# Antibody mutations at the surface of a helix-turn-helix regulator

A tyrosine on a loop marked the site studied here, on a helix-turn-helix transcriptional regulator from Bacillota. The binder was an antibody Fv with a heavy chain (HC) and a light chain (LC), each numbered sequentially. All structures and outcomes came from computer modelling, not from experiments.

Target sequence: MNIAATIIEIRKQRKMTQEDFAKLFHVTRQTVSNWENEKSYPDIKTLVEISDEFDISLDNPADH

Starting design: VH: EVQLLESGGGLVQPGGSLRLSCAASGFTIEDYDMSWVRQAPGKGLEWVSAILTYKGKTYYADSVKGRFTISRDNSKNTLYLQMNSLRAEDTAVYYCARFGPGGGLYFDLWGRGTLVTVSS VL: QSVLTQPPSVSAAPGQKVTISCSGSSSSVIIGALSWYQQLPGTAPKLLIYDVSKRASGIPDRFSGSKSGTSATLGITGLQTGDEADYYCGTLDFIKFSFVFGGGTKLTVL

Folding the sequences together gives this model.
């Protein structure tokens, strides 16, 4: 599963809107939309933050 | 003006240790994610290790985990690689490399490299 | 084999165009972040292209990058003998949190 699909799966499992997800990582909703549509990707810090946030809370988020 | 300069390479026996240094000039090393990348003679590039600005997190290739330690000394503007339990397959030119600004996933600055030879 | 697969070698005559492919075999590599490096004989690598298609500072526009699906392509037009080098693609594996390079492609200008 690629990074875009991984972000979508995490967001849906947590019942978060793109705006909710964006607030959590201090980015815009449009930035999250761009990640999910493969128009951009998270920077290194944000990838680590996603891994820390959802690995702590779930067994499998950024691992995919 | 902006430079990375590696030092500390040399000949070492299997099982030995070596510490590589990478002096940064023209920029503050603390502000960038940094990496070591190596190239065995006649072979391709192999990523070795990284240290991030975010929480000082460190990452290692499977081939070096438990044997190598990346660190930095911000007061000396210098990156280090401590290499322990060296093996013949660690023989390579070791490059210091800087990740792009803003957490970019690319290396925009490379040193000249330092040769490590692990041989009896 | 590397997670990023490149042809071992390519060749073309001066003035011609060549492309070098880089194919991801794992979905965990971030193709949209892929970068290209040139290594001239006896020298350190140099960044050519980052984020698939953006040229590094000082790189002439005869070097270009693109992607399609799980593959990226480096294009070089107006080949010069000074372009003889090894070329590497690289990106992050976001599952392992490790940077990966392709195996490299030797370009010969005949």
């Amino acid at each position: 599963m690629n990074i875009a699909a991984t972000i979508i799966e995490i967001r849906k499992q947590r019942k978060m809107t793109q705006e909710d997800f964006a607030k959590l990582f201090h980015v815009t909703r449009q930035t999250v939309s761009n990640w999910e549509n493969e128009k951009s990707y998270p920077d290194i810090k944000t990838l680590v933050e996603i891994s820390d946030e959802f690995d702590i809370s779930l067994d499998n988020p950024a691992d995919h | 003006e902006v430079q990375l300069l590696e030092s500390g390479g040399g000949l070492v026996q299997p099982g030995g240790s070596l510490r590589l240094s990478c002096a940064a000039s023209g920029f503050t090393i603390e502000d960038y994610d940094m990496s070591w990348v190596r190239q065995a003679p006649g072979k391709g590039l192999e990523w070795v290790s990284a240290i991030l600005t975010y929480k000082g997190k460190t990452y290692y290739a499977d081939s070096v985990k438990g044997r190598f330690t990346i660190s930095r000394d911000n007061s000396k503007n210098t990156l280090y690689l401590q290499m322990n339990s060296l093996r013949a397959e660690d023989t390579a030119v070791y490059y210091c490399a800087r990740f792009g600004p803003g957490g970019g996933l690319y290396f925009d600055l490379w040193g000249r490299g330092t040769l490590v030879t692990v041989s009896s | 084999q590397s997670v990023l697969t490149q042809p071992p070698s390519v060749s073309a005559a001066p003035g011609q165009k060549v492309t070098i492919s880089c194919s991801g075999s794992s979905s965990s590599v971030i193709i949209g972040a892929l970068s290209w490096y040139q290594q001239l004989p006896g020298t350190a690598p140099k960044l050519l292209i980052y984020d698939v298609s953006k040229r590094a500072s000082g790189i002439p526009d005869r070097f270009s990058g693109s992607k399609s699906g799980t593959s990226a392509t480096l294009g070089i037009t107006g080949l010069q003998t000074g372009d003889e080098a090894d070329y590497y693609c690289g990106t992050l594996d976001f599952i392992k949190f490790s940077f990966v390079f392709g195996g490299g492609t030797k370009l010969t200008v005949l």

At the start, LC Ile30, LC Ala33 and HC Leu105 surrounded that tyrosine, target Tyr41, and LC Asp51 hydrogen-bonded to it. On the next helix, target Ile44 met HC Leu52, Phe99 and Leu105, while LC Phe97 covered target Leu47, Val48 and Ser51. Each mutant was built from the best design so far, called the working design, and compared with it.

## HC Lys57Arg, HC Gly104Ser and LC Phe94Ala

This mutant was strongly disfavored by the calculation. HC Lys57 in CDR-H2 had formed a salt bridge with target Asp52, and HC Gly104 in CDR-H3 had grazed target Ile44. LC Phe94 in CDR-L3 had lain against target Asn2, Ile3 and Thr6, a patch alanine could hardly cover. No reliable pose emerged, leaving the cause open.

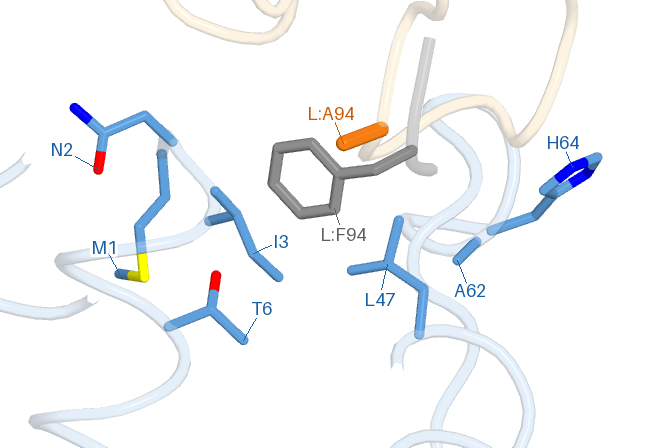
LC Phe94Ala near target Asn2, Ile3 and Thr6, with the old side chain gray, the new one orange and target residues blue. The close-ups each come from a single predicted structure, whose polar contacts are dashed; only those that persist from model to model count as bonds in the text.

## HC Leu52Arg, HC Tyr54Arg and HC Gly104Leu

Computed binding went down sharply, and the complex had no dependable arrangement. In CDR-H2, HC Leu52 had touched target Ile44, and HC Tyr54 had spanned target Lys45, Val48 and Glu49. Arginines may have suited this partly nonpolar surface poorly, or leucine may have crowded HC position 104.

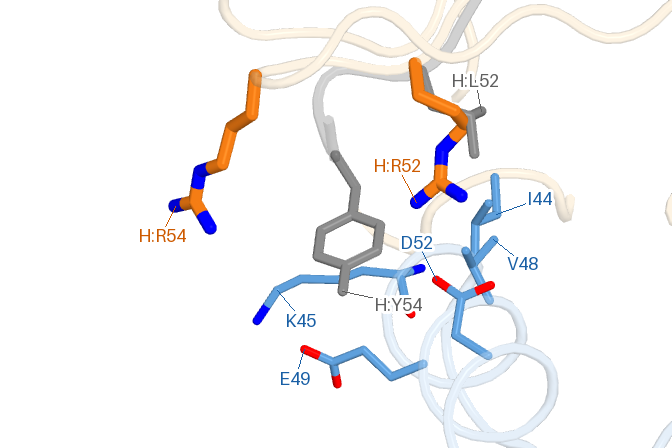
HC Tyr54Arg and Leu52Arg, laid onto the earlier pose, near target Ile44, Lys45, Val48 and Glu49.

## HC Gly104Asn and LC Ile30Lys

Together these mutations were predicted to be very harmful. LC Ile30 in CDR-L1 had rested against target Ile3 and Tyr41, where a charge could be costly to bury. HC position 104 also grew, however, and without a trustworthy pose neither change could be singled out.

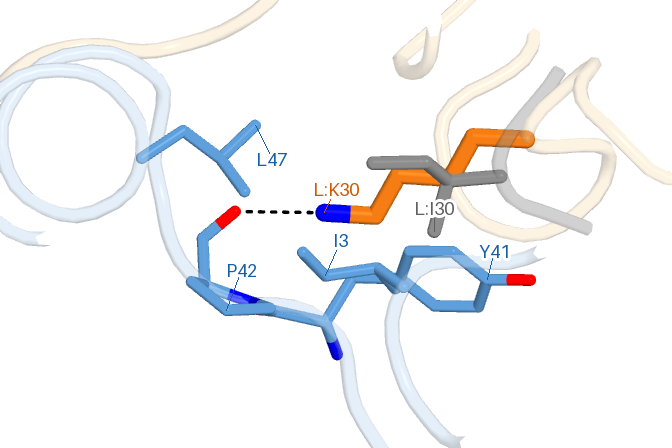
LC Ile30Lys beside target Ile3 and Tyr41.

## HC Tyr54Lys and LC Ile95Tyr

Predicted affinity was far lower, and the antibody's placement became uncertain. LC Ile95 in CDR-L3 had made no lasting contact. The likelier culprit was HC Tyr54Lys, which traded a ring on the target helix for a positive charge near target Lys45.

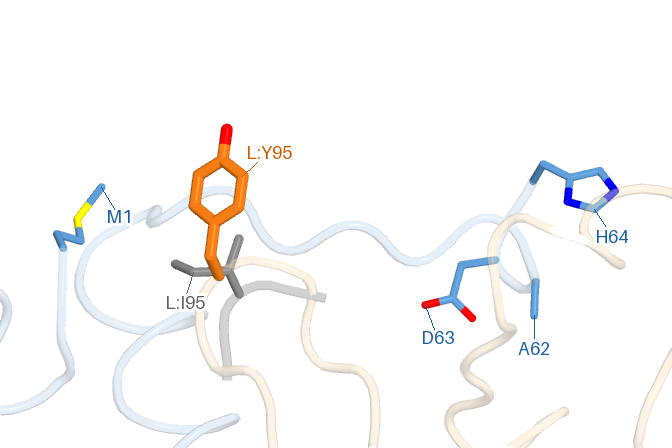
LC Ile95Tyr near target Met1, Ala62, Asp63 and His64.

## HC Tyr54Asn, LC Phe94Lys and LC Phe97Leu

This combination was computed to be highly unfavorable. It removed aromatic rings from the target's N-terminal patch and from both sides of the surface around target Val48. The lost packing was a plausible cause, though no convincing pose was available to show it.

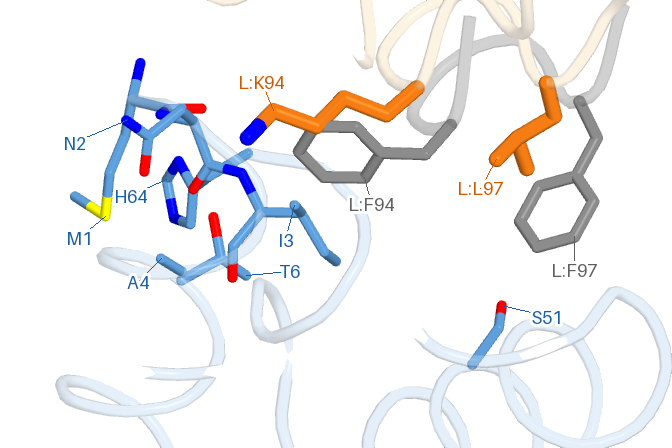
LC Phe94Lys and Phe97Leu, laid onto the earlier pose, near target Ile3, Thr6 and Ser51.

## LC Ser27Gly and LC Ile95Pro

The pair was predicted to be harmless, with no clear gain. LC Ser27 in CDR-L1 had hydrogen-bonded to the backbone of target Met1; glycine lost that hold, while the proline reached target Ile56.

The pose shifted, and target Tyr41 lost its hydrogen bond from LC Asp51 and its packing with LC Ile30 and HC Leu105. In exchange, HC Lys55 paired with target Asp52, HC Tyr59 met target Leu58, and HC Leu105 met target Leu47. Gains and losses apparently balanced, and the starting design was retained.

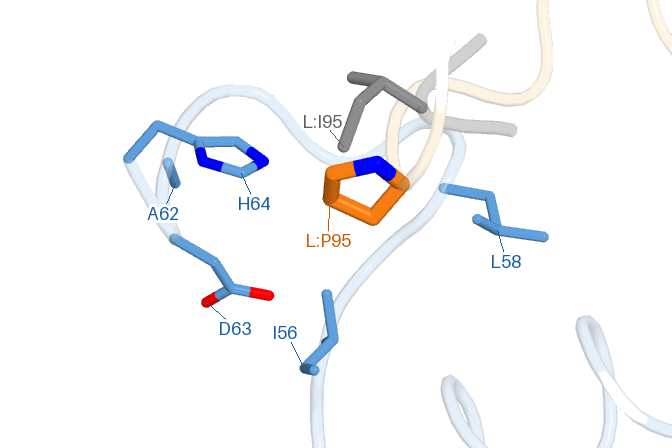
LC Ile95Pro near target Ile56 and Leu58.

## HC Lys57Arg and HC Gly104Ser

Computed binding went up, and this mutant became the working design. Arginine kept the salt bridge to target Asp52 but gave up lysine's packing on target Val48, and the serine made no steady contact. The contacts did not explain the gain.

The first mutant had differed from this one only by LC Phe94Ala. That comparison tied its large predicted loss to removing the phenylalanine.

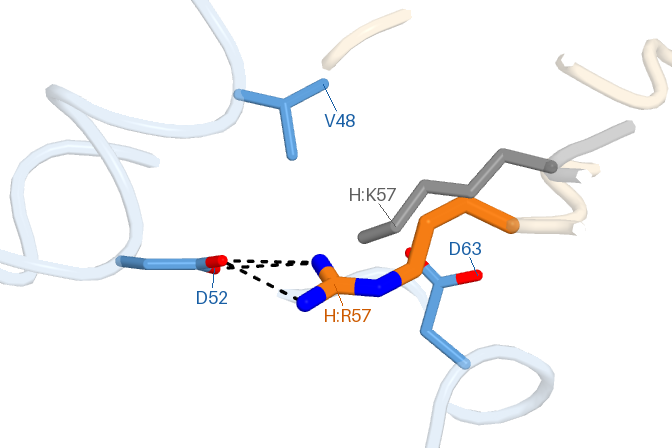
HC Lys57Arg near target Val48 and Asp52.

## LC Gly32Leu

This single mutation was favored by the calculation and was carried forward. Glycine in CDR-L1 had only brushed target Tyr41, whereas leucine lay along target Glu38, Ser40 and Tyr41. Covering more of this loop apparently outweighed a lost contact between LC Ile30 and target Ile3.

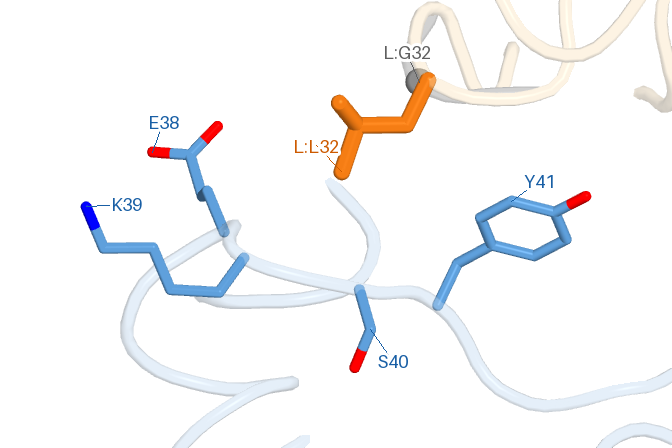
LC Gly32Leu against target Glu38, Ser40 and Tyr41.

## HC Arg57Lys and LC Leu32Asp

Predicted affinity was much lower. Aspartate gave up leucine's packing on the loop and put a negative charge close to target Glu38, and LC Ser27 slipped off target Asn2. The restored lysine still paired with target Asp52 and regained target Val48. Repulsion and lost packing at LC position 32 were the likelier explanation, although the reversion may have contributed.

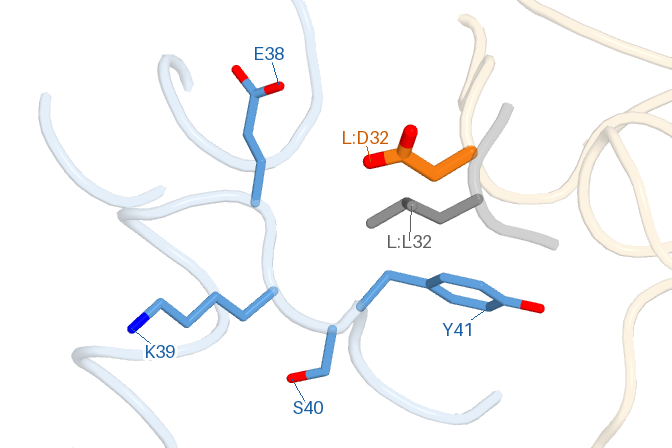
LC Leu32Asp near target Glu38, Ser40 and Tyr41.

## HC Gly103Tyr, LC Ala33Trp and LC Lys96Tyr

The calculation strongly disfavored this mutant and could not place it with confidence. HC Gly103 in CDR-H3 had shared a backbone hydrogen bond with target Ile44, LC Ala33 had sat against target Tyr41, and LC Lys96 had lacked a steady partner. Large rings may not have fitted where such small residues approached the target closely.

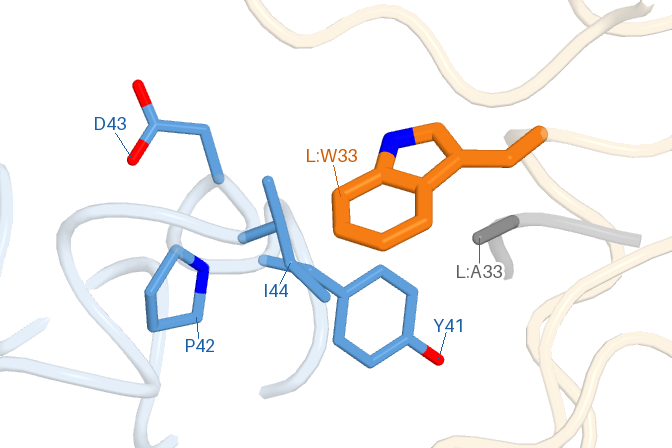
LC Ala33Trp beside target Tyr41, Pro42, Asp43 and Ile44.

## HC Asp33Asn, HC Gly103Asn and LC Leu92Phe

These mutations were predicted to be helpful, and all joined the working design. HC Asn103 preserved the backbone hydrogen bond to target Ile44 and added packing along target Asp43, Ile44 and Lys45. In CDR-L3, LC Phe92 pressed against target Ile44 and Leu47, which leucine had hardly reached. HC position 33 in CDR-H1 still only skimmed target Ile44.

Elsewhere, LC Ile30 recovered target Ile3, and LC Ser27 lost target Asn2. Fuller packing around target Ile44 probably helped, but no mutation was tested alone.

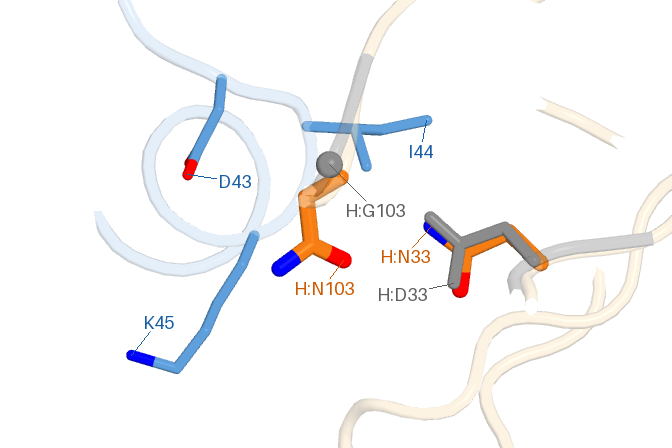
HC Gly103Asn and Asp33Asn near target Asp43, Ile44 and Lys45.

## HC Arg57Lys, HC Asn103Gly and LC Phe94Ala

Computed binding went down steeply. Alanine kept only target Ile3 from the phenylalanine's patch, and glycine kept its backbone hydrogen bond but lost asparagine's packing. Lysine again contacted target Val48 and Asp52. The result agreed with the earlier cost of LC Phe94Ala, though both reversions could have added to it.

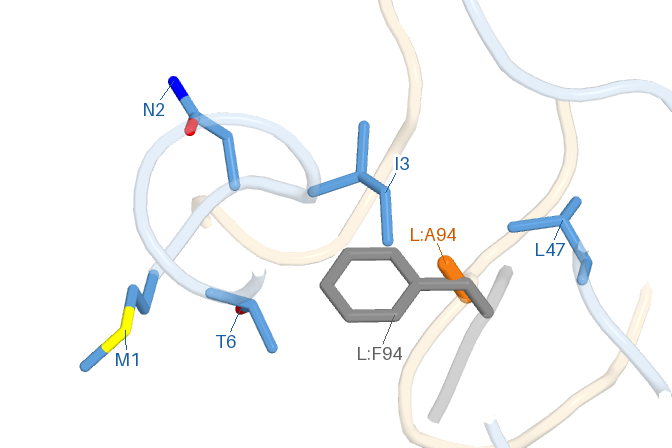
LC Phe94Ala near target Asn2, Ile3 and Thr6.

## HC Gly56Ala and HC Arg57Phe

Predicted affinity was about the same, so the working design stayed. Phenylalanine exchanged the salt bridge to target Asp52 for packing on target Val48, while HC position 56 remained out of contact. HC Tyr54 gained a hydrogen bond to target Glu49, HC Tyr59 reached target Ile44, and LC Ser27 regained target Asn2. The salt bridge thus appeared replaceable.

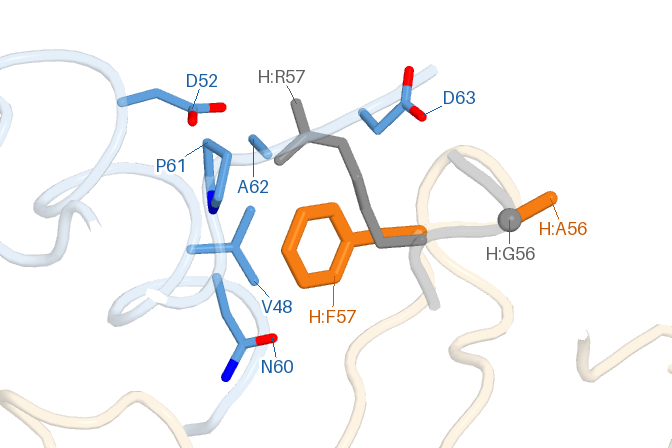
HC Arg57Phe and Gly56Ala near target Val48 and Asp52.

## HC Gly56Ala, HC Thr58Glu and LC Ile30Phe

This set was computed to be very unfavorable. LC Phe30 kept target Ile3 and Tyr41 and added target Leu47, LC Ser27 regained target Asn2, and neither CDR-H2 position engaged the target. Nothing in these contacts accounted for the drop. Since the preceding mutant had tolerated HC Gly56Ala, suspicion fell on the larger ring or the added negative charge.

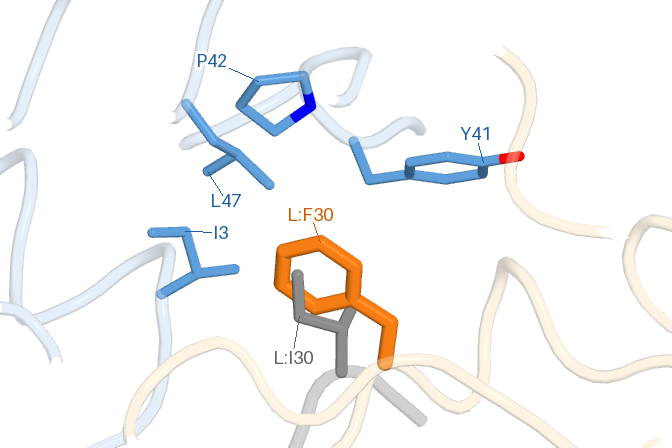
LC Ile30Phe near target Ile3, Tyr41 and Leu47.

## HC Gly56Arg and LC Ile95Lys

The calculation was essentially indifferent to this pair, and it was not kept. The arginine found no stable partner. LC position 95 went from grazing target Ile56, Ser57 and Leu58 to grazing target Met1, Ser57, Leu58 and Asp59. Both positions seemed peripheral enough to accept a charge.

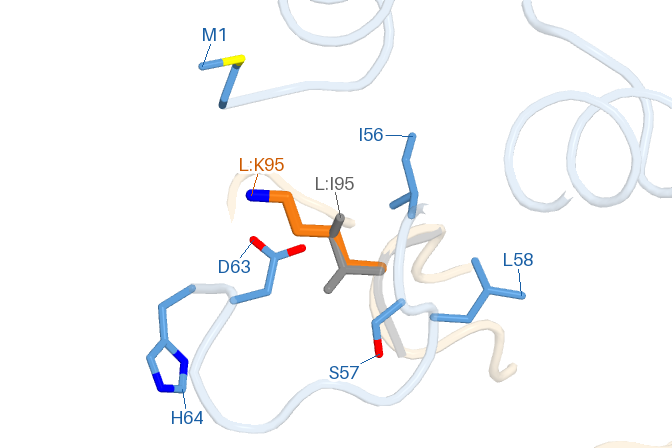
LC Ile95Lys near target Met1, Ser57 and Leu58.

## The final design

The best design carried HC Asp33Asn, Lys57Arg, Gly103Asn and Gly104Ser, with LC Gly32Leu and Leu92Phe. Its predicted affinity was far higher than at the start, and its interface was modelled with confidence.

Final design: VH: EVQLLESGGGLVQPGGSLRLSCAASGFTIEDYNMSWVRQAPGKGLEWVSAILTYKGRTYYADSVKGRFTISRDNSKNTLYLQMNSLRAEDTAVYYCARFGPGNSLYFDLWGRGTLVTVSS VL: QSVLTQPPSVSAAPGQKVTISCSGSSSSVIILALSWYQQLPGTAPKLLIYDVSKRASGIPDRFSGSKSGTSATLGITGLQTGDEADYYCGTFDFIKFSFVFGGGTKLTVL

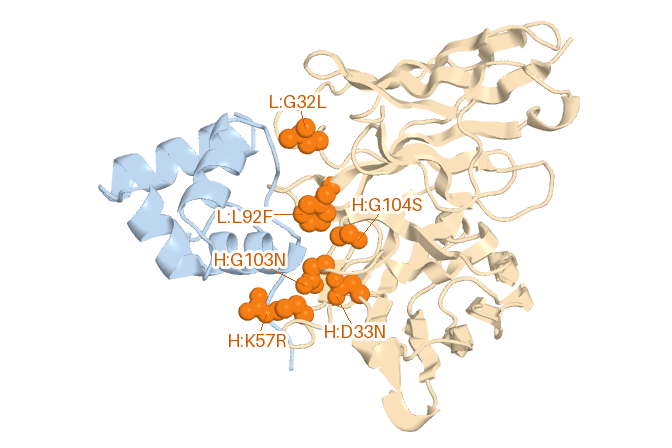
The final complex, with the target pale blue, the binder pale orange and side chains that differ from the start as orange spheres.

## What this target wants from a binder

The predictions favored broad, closely fitted packing. The clearest evidence supported a phenylalanine at LC 94 over target Asn2, Ile3 and Thr6, and a leucine at LC 32 along the loop bearing target Tyr41. Around target Ile44 and Leu47, the favored combination included an aromatic ring at LC 92 and a compact asparagine at HC 103 that kept the backbone hydrogen bond.

HC Leu52, HC Tyr54, LC Ile30, LC Ala33 and LC Phe97 looked worth preserving, though they were only changed alongside other residues. HC 57 accepted either arginine facing target Asp52 or phenylalanine against target Val48, and HC 56 and LC 95 allowed some variety.

The disfavored mutants suggested avoiding an acid near target Glu38, charges in place of nonpolar packing, and large rings at HC 103 or LC 33. An added contact did not by itself ensure higher predicted affinity.